An isoleucine at the end of a helix, ringed by charged side chains and next to a proline-containing loop, marks this site on the bacterial divalent-cation tolerance protein CutA.

Target sequence: MTGINIVLTTCPSTEVAESIARKLVDEKLAACVNIISSVQSIYKWKGEVCAESECLLLIKTSVDRTEELKRMICEIHPYELPEVVVLNSTDGLKEYFEWVNNSVKREV

Starting minibinder: DLLRRLYDVLFDAYITYREYKRAEEKDPAVAAALEAAHTYLVSALEASGIDDPTLKRMIERLKRKLEEIRQ

Modelled complex:
């Protein structure tokens, strides 16, 4: 058990992606957010194949903070139905996982 | 930078709106604060000349949420 999740979500622009990432880190809901710009999303919608340029956020957080993180994303995300996918980590560098856990601990 | 600050105000308004809706008793001071936040966002966007389609759509979505409160 690593105690760490990676959460994926996509955004329509770098500007909102950076703003969401900063909010999540400031709220101690994420230890780190990687933003991958210029992701092409290809999908079928109402019978048509669509292609859009988006940003992908890779959000590192603890298992304990993941439910609150998902709620925050849904509250502030520009899409009414945002992509939010949680991946459980199975292994990795112990000291890195400790840093992630410490970074998202609630204060007070 | 102003664009980032506008997103921060907008995010806080969205969060506050969700909390307002979940509350068992609706605090009119919170509703007034949400109206003020929307007024500020519209005015700041117009004054700045910022052209961010995502920000504009999200501000319009906030307006629709506030209209639901007024019912």
């Amino acid at each position: 058990m690593t105690g760490i999740n990676i959460v994926l979500t996509t955004c329509p622009s770098t500007e909102v992606a950076e703003s969401i990432a900063r909010k999540l880190v400031d709220e101690k809901l994420a230890a780190c957010v990687n933003i991958i710009s210029s992701v092409q999303s290809i999908y079928k919608w109402k019978g048509e194949v669509c292609a859009e340029s988006e940003c992908l956020l890779l959000i590192k957080t603890s298992v304990d903070r993941t439910e609150e993180l998902k709620r925050m994303i849904c509250e502030i995300h520009p899409y009414e139905l945002p992509e939010v996918v949680v991946l459980n980590s199975t292994d990795g560098l112990k000291e890195y996982f400790e840093w992630v856990n410490n970074s998202v601990k609630r204060e007070v | 930078d102003l664009l980032r600050r506008l997103y921060d105000v907008l995010f806080d308004a969205y969060i506050t709106y969700r909390e307002y809706k979940r509350a068992e008793e609706k605090d009119p001071a919170v509703a007034a604060a949400l109206e003020a936040a929307h007024t500020y966002l519209v005015s700041a966007l117009e004054a700045s000349g910022i052209d961010d389609p995502t920000l504009k759509r999200m501000i319009e979505r906030l307006k629709r949420k506030l209209e639901e409160i007024r019912q």

The binder's first helix lies across target Ile76 and the neighbouring helix that carries Ser19 and Lys23, while its third helix meets target Pro78. All structures here are predictions, and every binding outcome is computed from them rather than measured. Each mutant carries several binder substitutions and is compared with the baseline, the best design so far.

## Mutant 1

With p.Phe11Ser, p.Tyr14Lys and p.Ile15Met, computed binding goes down sharply. All three original side chains rest on target Ile76, and Phe11 also covers target Ser19, Ile20 and Lys23. The mutant has no reliable pose, plausibly because much of this hydrophobic cover is gone.

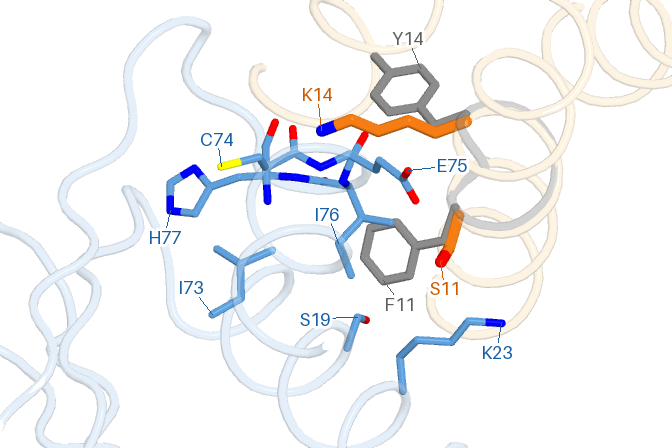
Old (gray) and new (orange) side chains for p.Phe11Ser and p.Tyr14Lys, overlaid on the baseline pose near target Ser19, Lys23 and Ile76 (blue). The close-ups each come from a single predicted structure, whose polar contacts are dashed; some don't hold up in repeat predictions, and the text doesn't count them.

## Mutant 2

The combination p.Arg4Gln, p.Arg22His and p.Met58Ile scores far below the baseline. Binder Arg4 lies against target Arg22, binder Arg22 pairs with target Glu75, and Met58 touches target Pro78. With no dependable pose, the loss cannot be traced to one substitution.

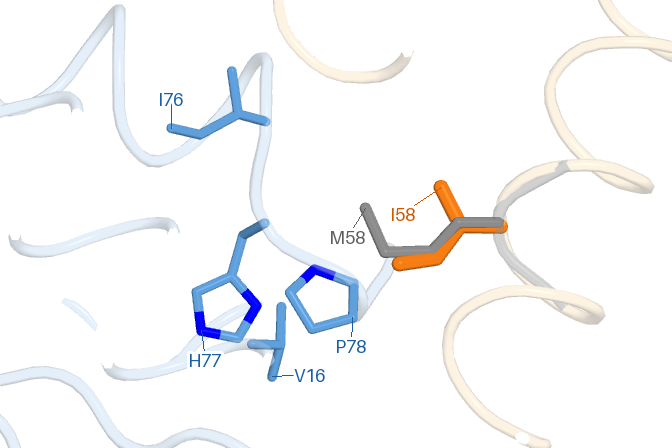
p.Met58Ile overlaid on the baseline pose near target Val16 and Pro78.

## Mutant 3

After p.Val9Ile, p.Leu10Ile and p.Tyr14Ala, computed binding goes down. Positions 9 and 10 make no lasting target contact. Tyr14 leans on target Glu75 and Ile76, whereas alanine only grazes Glu75, making lost packing a likely cause. Binder Arg22 also loses its salt bridge, and new third-helix contacts do not compensate.

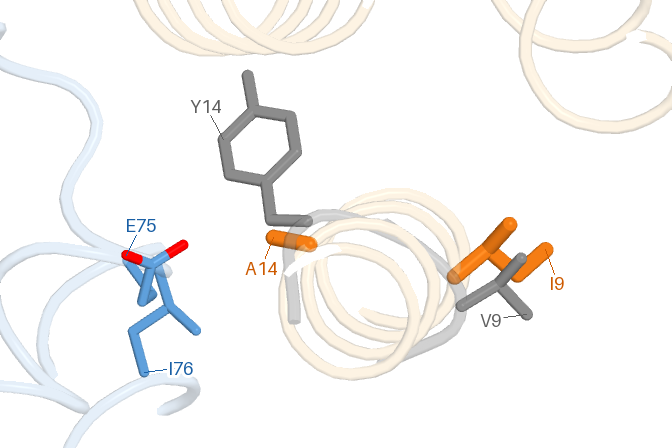
p.Tyr14Ala and p.Val9Ile, with target Glu75 and Ile76.

## Mutant 4

Together, p.Leu3His, p.Leu10Ile, p.Phe11Ile and p.Asp51Asn score above the baseline and are carried forward. His3 still meets target Glu15, Ile11 keeps all of phenylalanine's partners, and positions 10 and 51 stay off the interface.

Binder Asp8 gains a hydrogen bond to target Ser19, Ile15 reaches target Lys23, and Arg18 takes over the salt bridge to target Glu75. The smaller residue at 11 may let the helix settle differently, though its effect is not isolated.

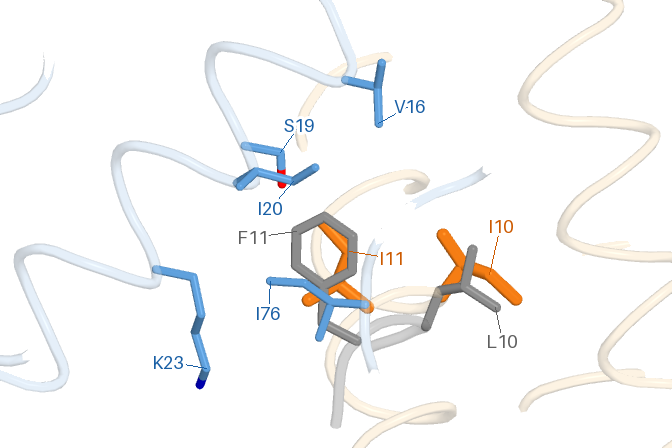
p.Phe11Ile and p.Leu10Ile, with target Ser19, Ile20, Lys23 and Ile76.

## Mutant 5

Introducing p.Tyr7Trp, p.Asp12Gln and p.Thr54Val sends computed binding far down, leaving the pose uncertain. Tryptophan may crowd target Glu15 and Val16, where Tyr7 sits, and glutamine lacks the charge that pairs Asp12 with target Lys23. Valine removes a hydroxyl beside target Pro12 and Pro78.

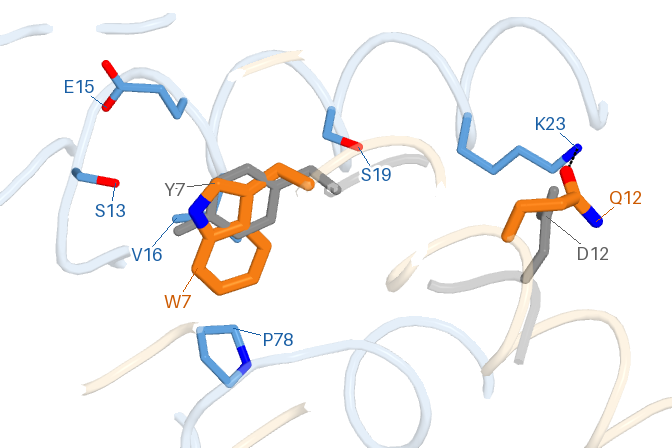
p.Tyr7Trp and p.Asp12Gln near target Glu15, Val16 and Lys23.

## Mutant 6

The set p.Arg4Ser, p.Asp8Leu, p.Ile11Pro and p.Arg18Thr scores well below the baseline. No pose is trustworthy. Proline probably disrupts the helix at the centre of the interface, and the side chains that bond to target Ser19 and Glu75 are gone too.

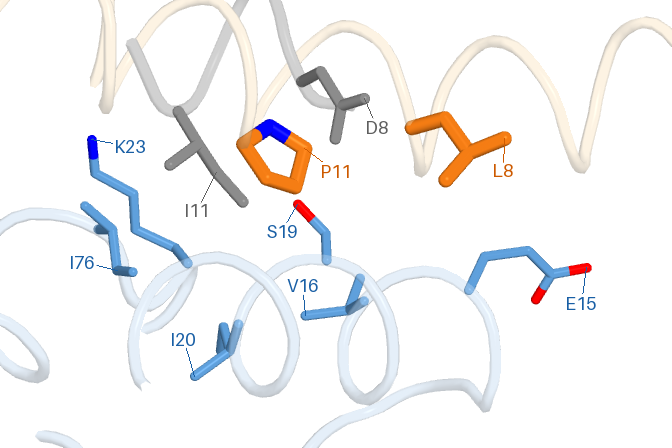
p.Ile11Pro and p.Asp8Leu near target Ser19, Ile20 and Ile76.

## Mutant 7

For p.Ile11Arg, p.Thr54Trp and p.Arg64His, computed binding goes down steeply. Arg64 has no steady contact to lose. Positive charge at 11, against target Ile20 and Lys23, or added bulk beside target Pro12 and Pro78 could explain why no clear pose emerges.

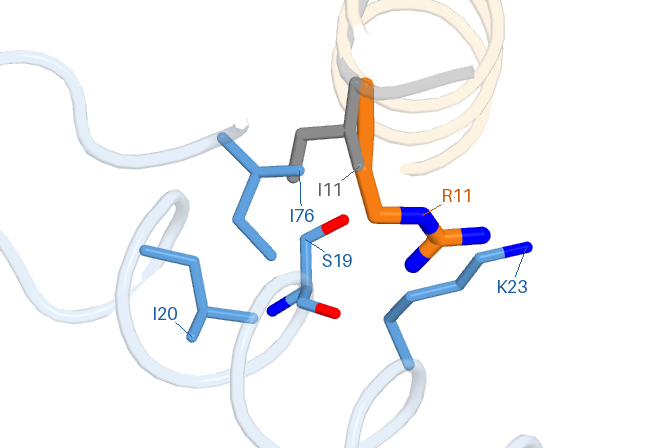
p.Ile11Arg overlaid on the baseline pose near target Ile20, Lys23 and Ile76.

## Mutant 8

With p.Arg4Leu, p.Asp12Trp and p.Tyr14Trp, the mutant scores far below the baseline and cannot be placed with confidence. Leucine removes a like-charge pairing with target Arg22, but the salt bridge to target Lys23 is forfeited, and a larger ring must fit against target Ile76.

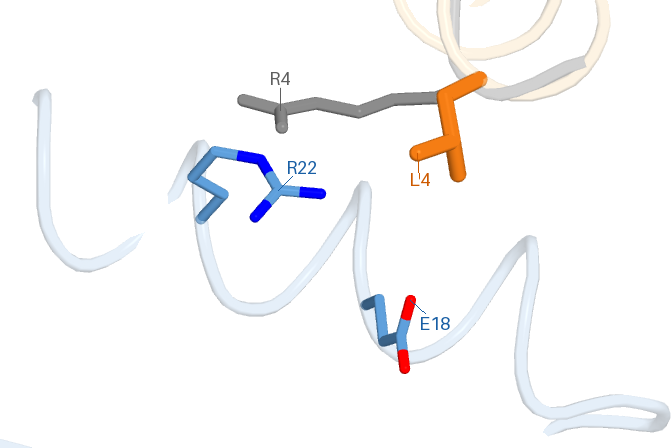
p.Arg4Leu overlaid on the baseline pose near target Glu18 and Arg22.

## Mutant 9

Combining p.Tyr7His, p.Asp8Glu, p.Ile11Gln and p.Tyr14Asp brings computed binding down heavily, with no settled pose. More polar groups replace those covering target Val16, Ile20 and Ile76, which probably makes burial costly. Glutamate also lengthens the side chain that bonds to target Ser19.

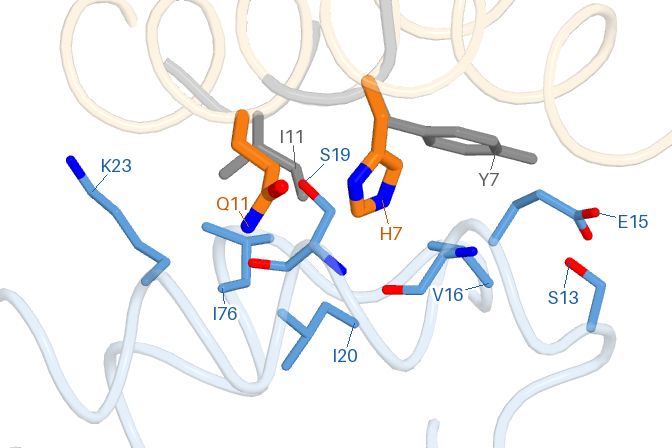
p.Tyr7His and p.Ile11Gln overlaid on the baseline pose near target Val16, Ile20 and Ile76.

## Mutant 10

The substitutions p.His3Phe, p.Tyr7Glu, p.Met58Leu and p.Arg61Tyr score far below the baseline. The pose is unresolved, but Glu7 would face the like-charged target Glu15. Tyrosine also cannot reproduce Arg61's combination of hydrogen bonds to the backbone of target His77 and Pro78 and a salt bridge to target Glu80.

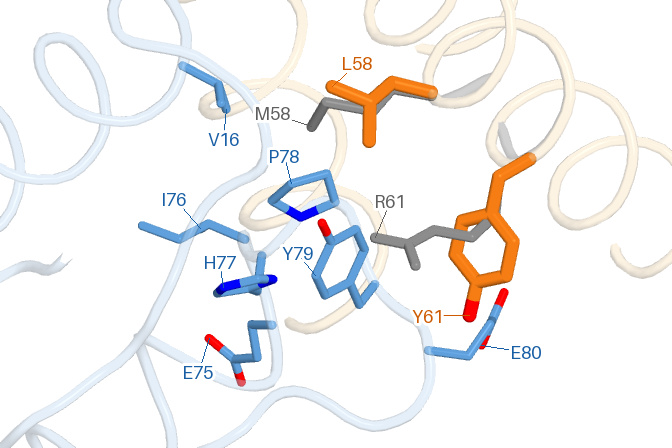
p.Arg61Tyr and p.Met58Leu overlaid on the baseline pose near target His77, Pro78 and Glu80.

## Mutant 11

With p.His3Lys, p.Ile11Asp, p.Arg22Asn and p.Arg61Met, computed binding goes a long way down and no credible pose remains. Binder Arg22 has no stable contact in this baseline. Likelier causes are a carboxylate against target Ile20 and Ile76, and methionine's inability to replace Arg61's polar bonds.

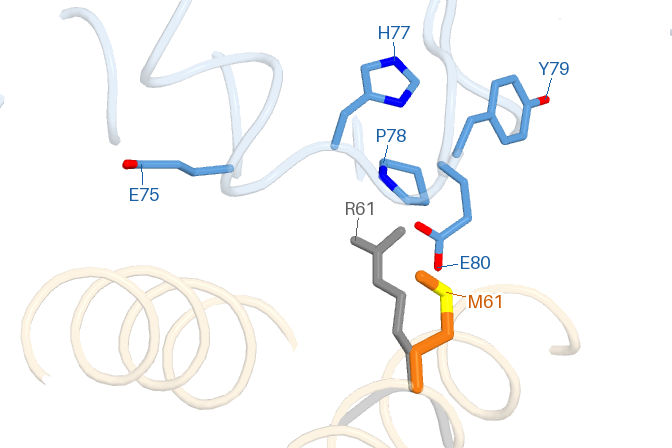
p.Arg61Met overlaid on the baseline pose near target His77, Pro78 and Glu80.

## Mutant 12

The trio p.Ile11Phe, p.Tyr14His and p.Thr54Val scores about level with the baseline and is not kept. Phe11 covers the same patch as isoleucine, and His14 leaves target Ile76 and just brushes Glu75. Val54 adds contact with target Val16, perhaps offsetting the losses, which include Asp8's hydrogen bond and Arg18's salt bridge.

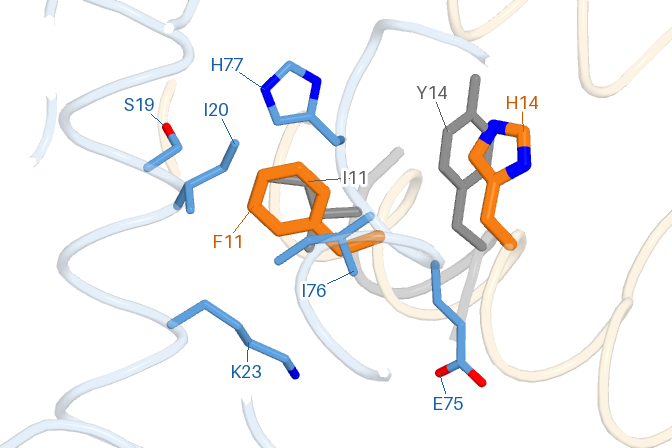
p.Ile11Phe and p.Tyr14His, with target Ile20, Glu75 and Ile76.

## Mutant 13

After p.His3Leu, p.Arg18His and p.Pro53Lys, computed binding goes up, and this mutant becomes the baseline. Leu3 again rests on target Glu15. His18 stays against target Glu75 while binder Arg22 resumes the salt bridge. Lys53 makes no lasting target contact, and the swap of partners does not clearly explain the gain.

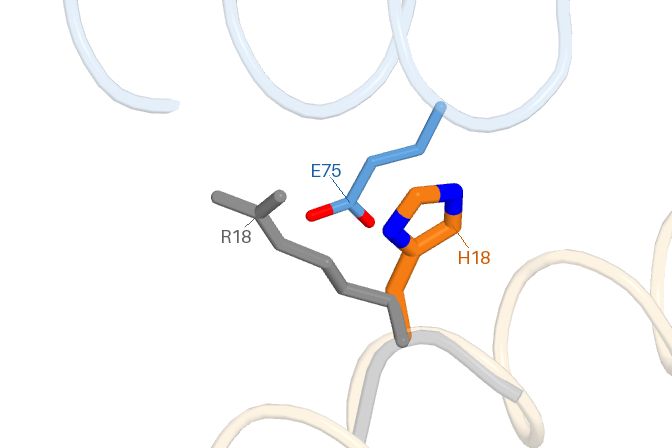
p.Arg18His beside target Glu75.

## Mutant 14

The group p.Arg4Trp, p.Ile11Leu, p.His18Phe and p.Arg22Gln scores far below the baseline, without a reliable pose. Target Glu75 is left with no positive partner, and tryptophan adds bulk beside target Arg22. Leucine keeps position 11 hydrophobic, so either its shape or the accompanying substitutions may be responsible.

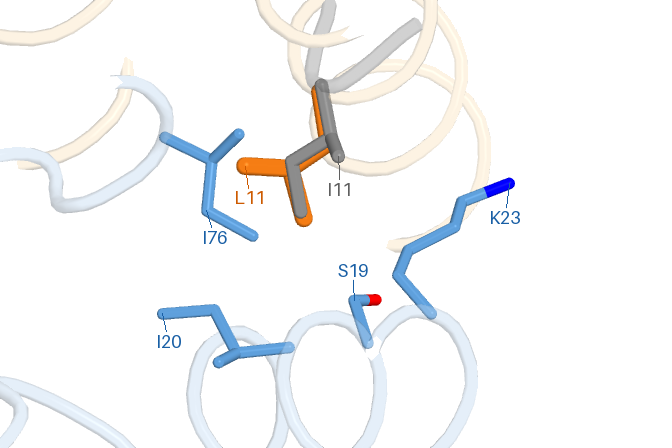
p.Ile11Leu near target Ser19, Ile20, Lys23 and Ile76.

## Mutant 15

With p.Asp8Tyr, p.Ile15Leu, p.Thr54Ala and p.Arg64Val, computed binding goes down sharply. Tyr8 loses aspartate's bonds to target Ser19 and Arg22. Leu15 keeps target Met72 and Ile76 but lets go of Lys23. Ala54 only skims target Pro12, and Val64 loses a faint contact with target Glu80. These losses probably add up.

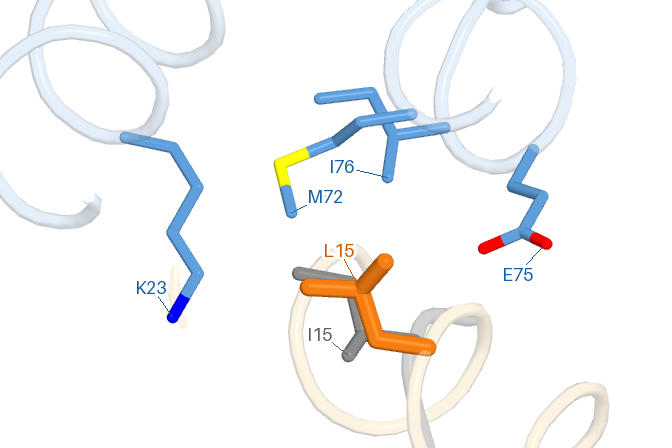
p.Ile15Leu near target Lys23, Met72 and Ile76.

## Mutant 16

Together, p.Leu3His, p.Asp12Glu, p.Tyr14Ser and p.Arg61Pro score well below the baseline and leave the pose in doubt. His3 has been tolerated before, and Glu12 keeps its charge. Suspicion falls more on serine, which offers target Ile76 little cover, and proline, which removes the bonds to the target loop and may bend the third helix.

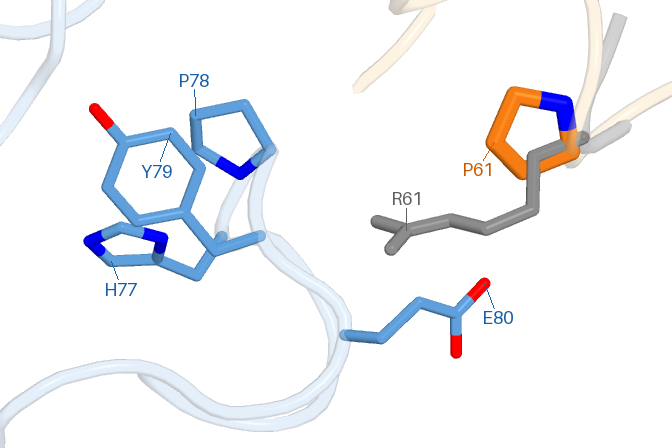
p.Arg61Pro overlaid on the baseline pose near target His77, Pro78 and Glu80.

## Mutant 17

With p.Asp1Ser, p.Lys21Arg and p.Lys65Gln, computed binding goes up, and all three are carried forward. None holds a target contact before or after, and binder Arg61 loses its hydrogen bond to target Pro78. The contacts do not explain this gain.

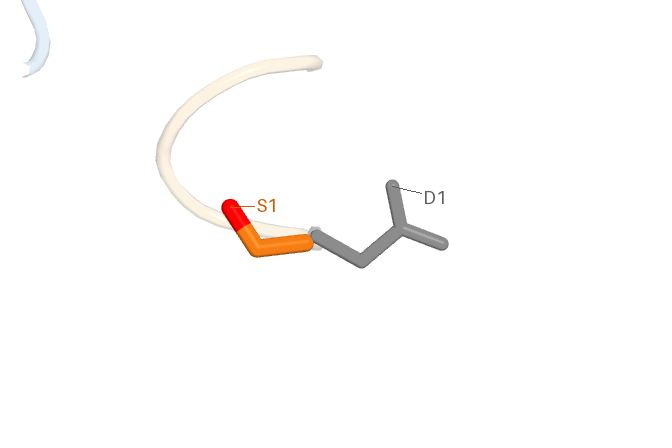
p.Asp1Ser, with no target residue close enough to draw.

## Mutant 18

The set p.Arg22Lys, p.Thr54Lys and p.Arg61Tyr scores far below the baseline, with no dependable pose. Lys22 retains the charge facing target Glu75, but Lys54 brings a long, charged chain to target Pro12 and Pro78. Removing Arg61 from target His77 and Glu80 may also contribute.

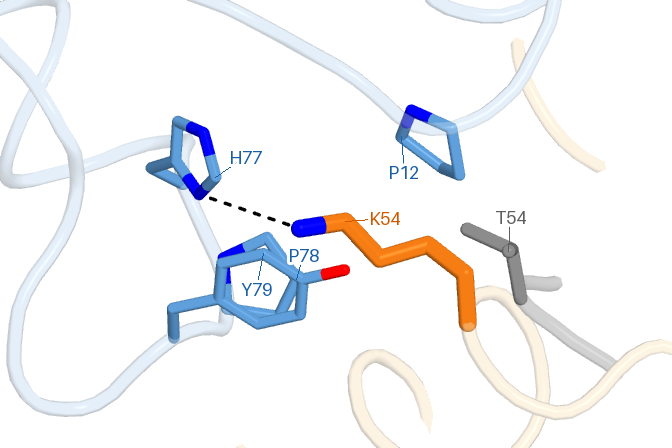
p.Thr54Lys near target Pro12 and Pro78.

## Mutant 19

For p.Tyr7Gln, p.Tyr14Gln and p.Arg61Asp, computed binding goes down steeply and the pose is uncertain. The rings covering target Val16 and Ile76 are gone, and aspartate would probably repel target Glu80.

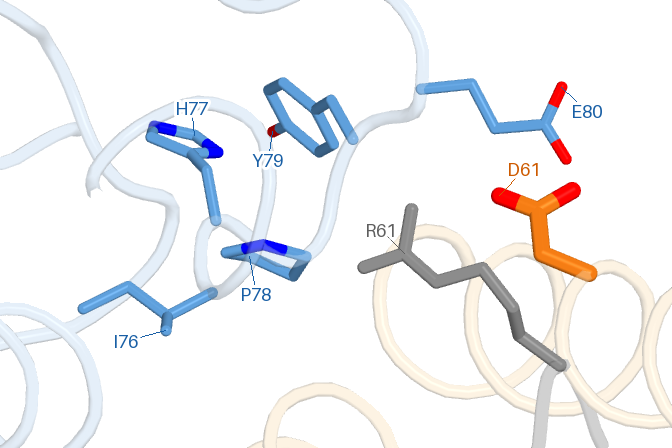
p.Arg61Asp near target His77, Pro78 and Glu80.

## The resulting design

Mutant 17 is the best overall, scoring far above the starting design with a confidently predicted interface.

Final sequence: SLLRRLYDVIIDAYITYHEYRRAEEKDPAVAAALEAAHTYLVSALEASGINDKTLKRMIERLKRQLEEIRQ

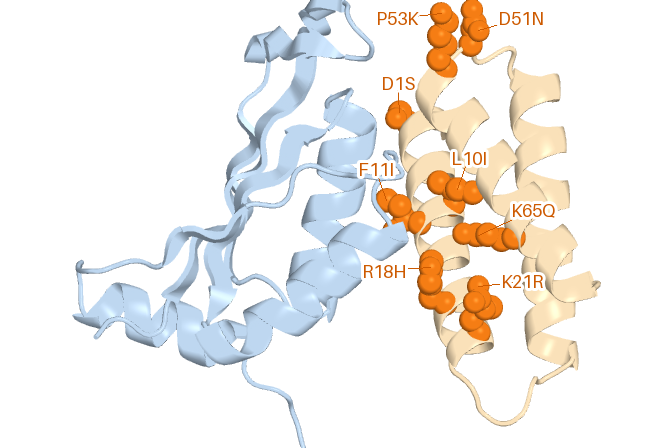
The final complex, with the target pale blue, the binder pale orange and side chains that differ from the start as orange spheres.

## What this target wants

The predictions favor a hydrophobic stripe along the binder's first helix: Tyr7 on target Glu15 and Val16, isoleucine or phenylalanine at 11 over target Ile20 and Ile76, and Tyr14 and Ile15 around target Ile76. Histidine is tolerated at 14 in one combination. On the third helix, a compact threonine or valine at 54 and Met58 cover target Pro78.

Around this core, the favored designs match polar partners. Binder Asp8 bonds to target Ser19, Asp12 pairs with target Lys23, and an arginine at 18 or 22 meets target Glu75. Binder Arg61 holds the backbone of target His77, while in the final model binder Arg4 and Arg64 pair with target Glu18 and Glu80.

The predictions disfavor polar or charged residues at 11, proline within the contacting helices, bulky residues at 54, and replacing Arg4, Tyr7, Asp8, Asp12 or Arg61. Because substitutions always come in groups, these are recurring patterns, and no single one is established alone.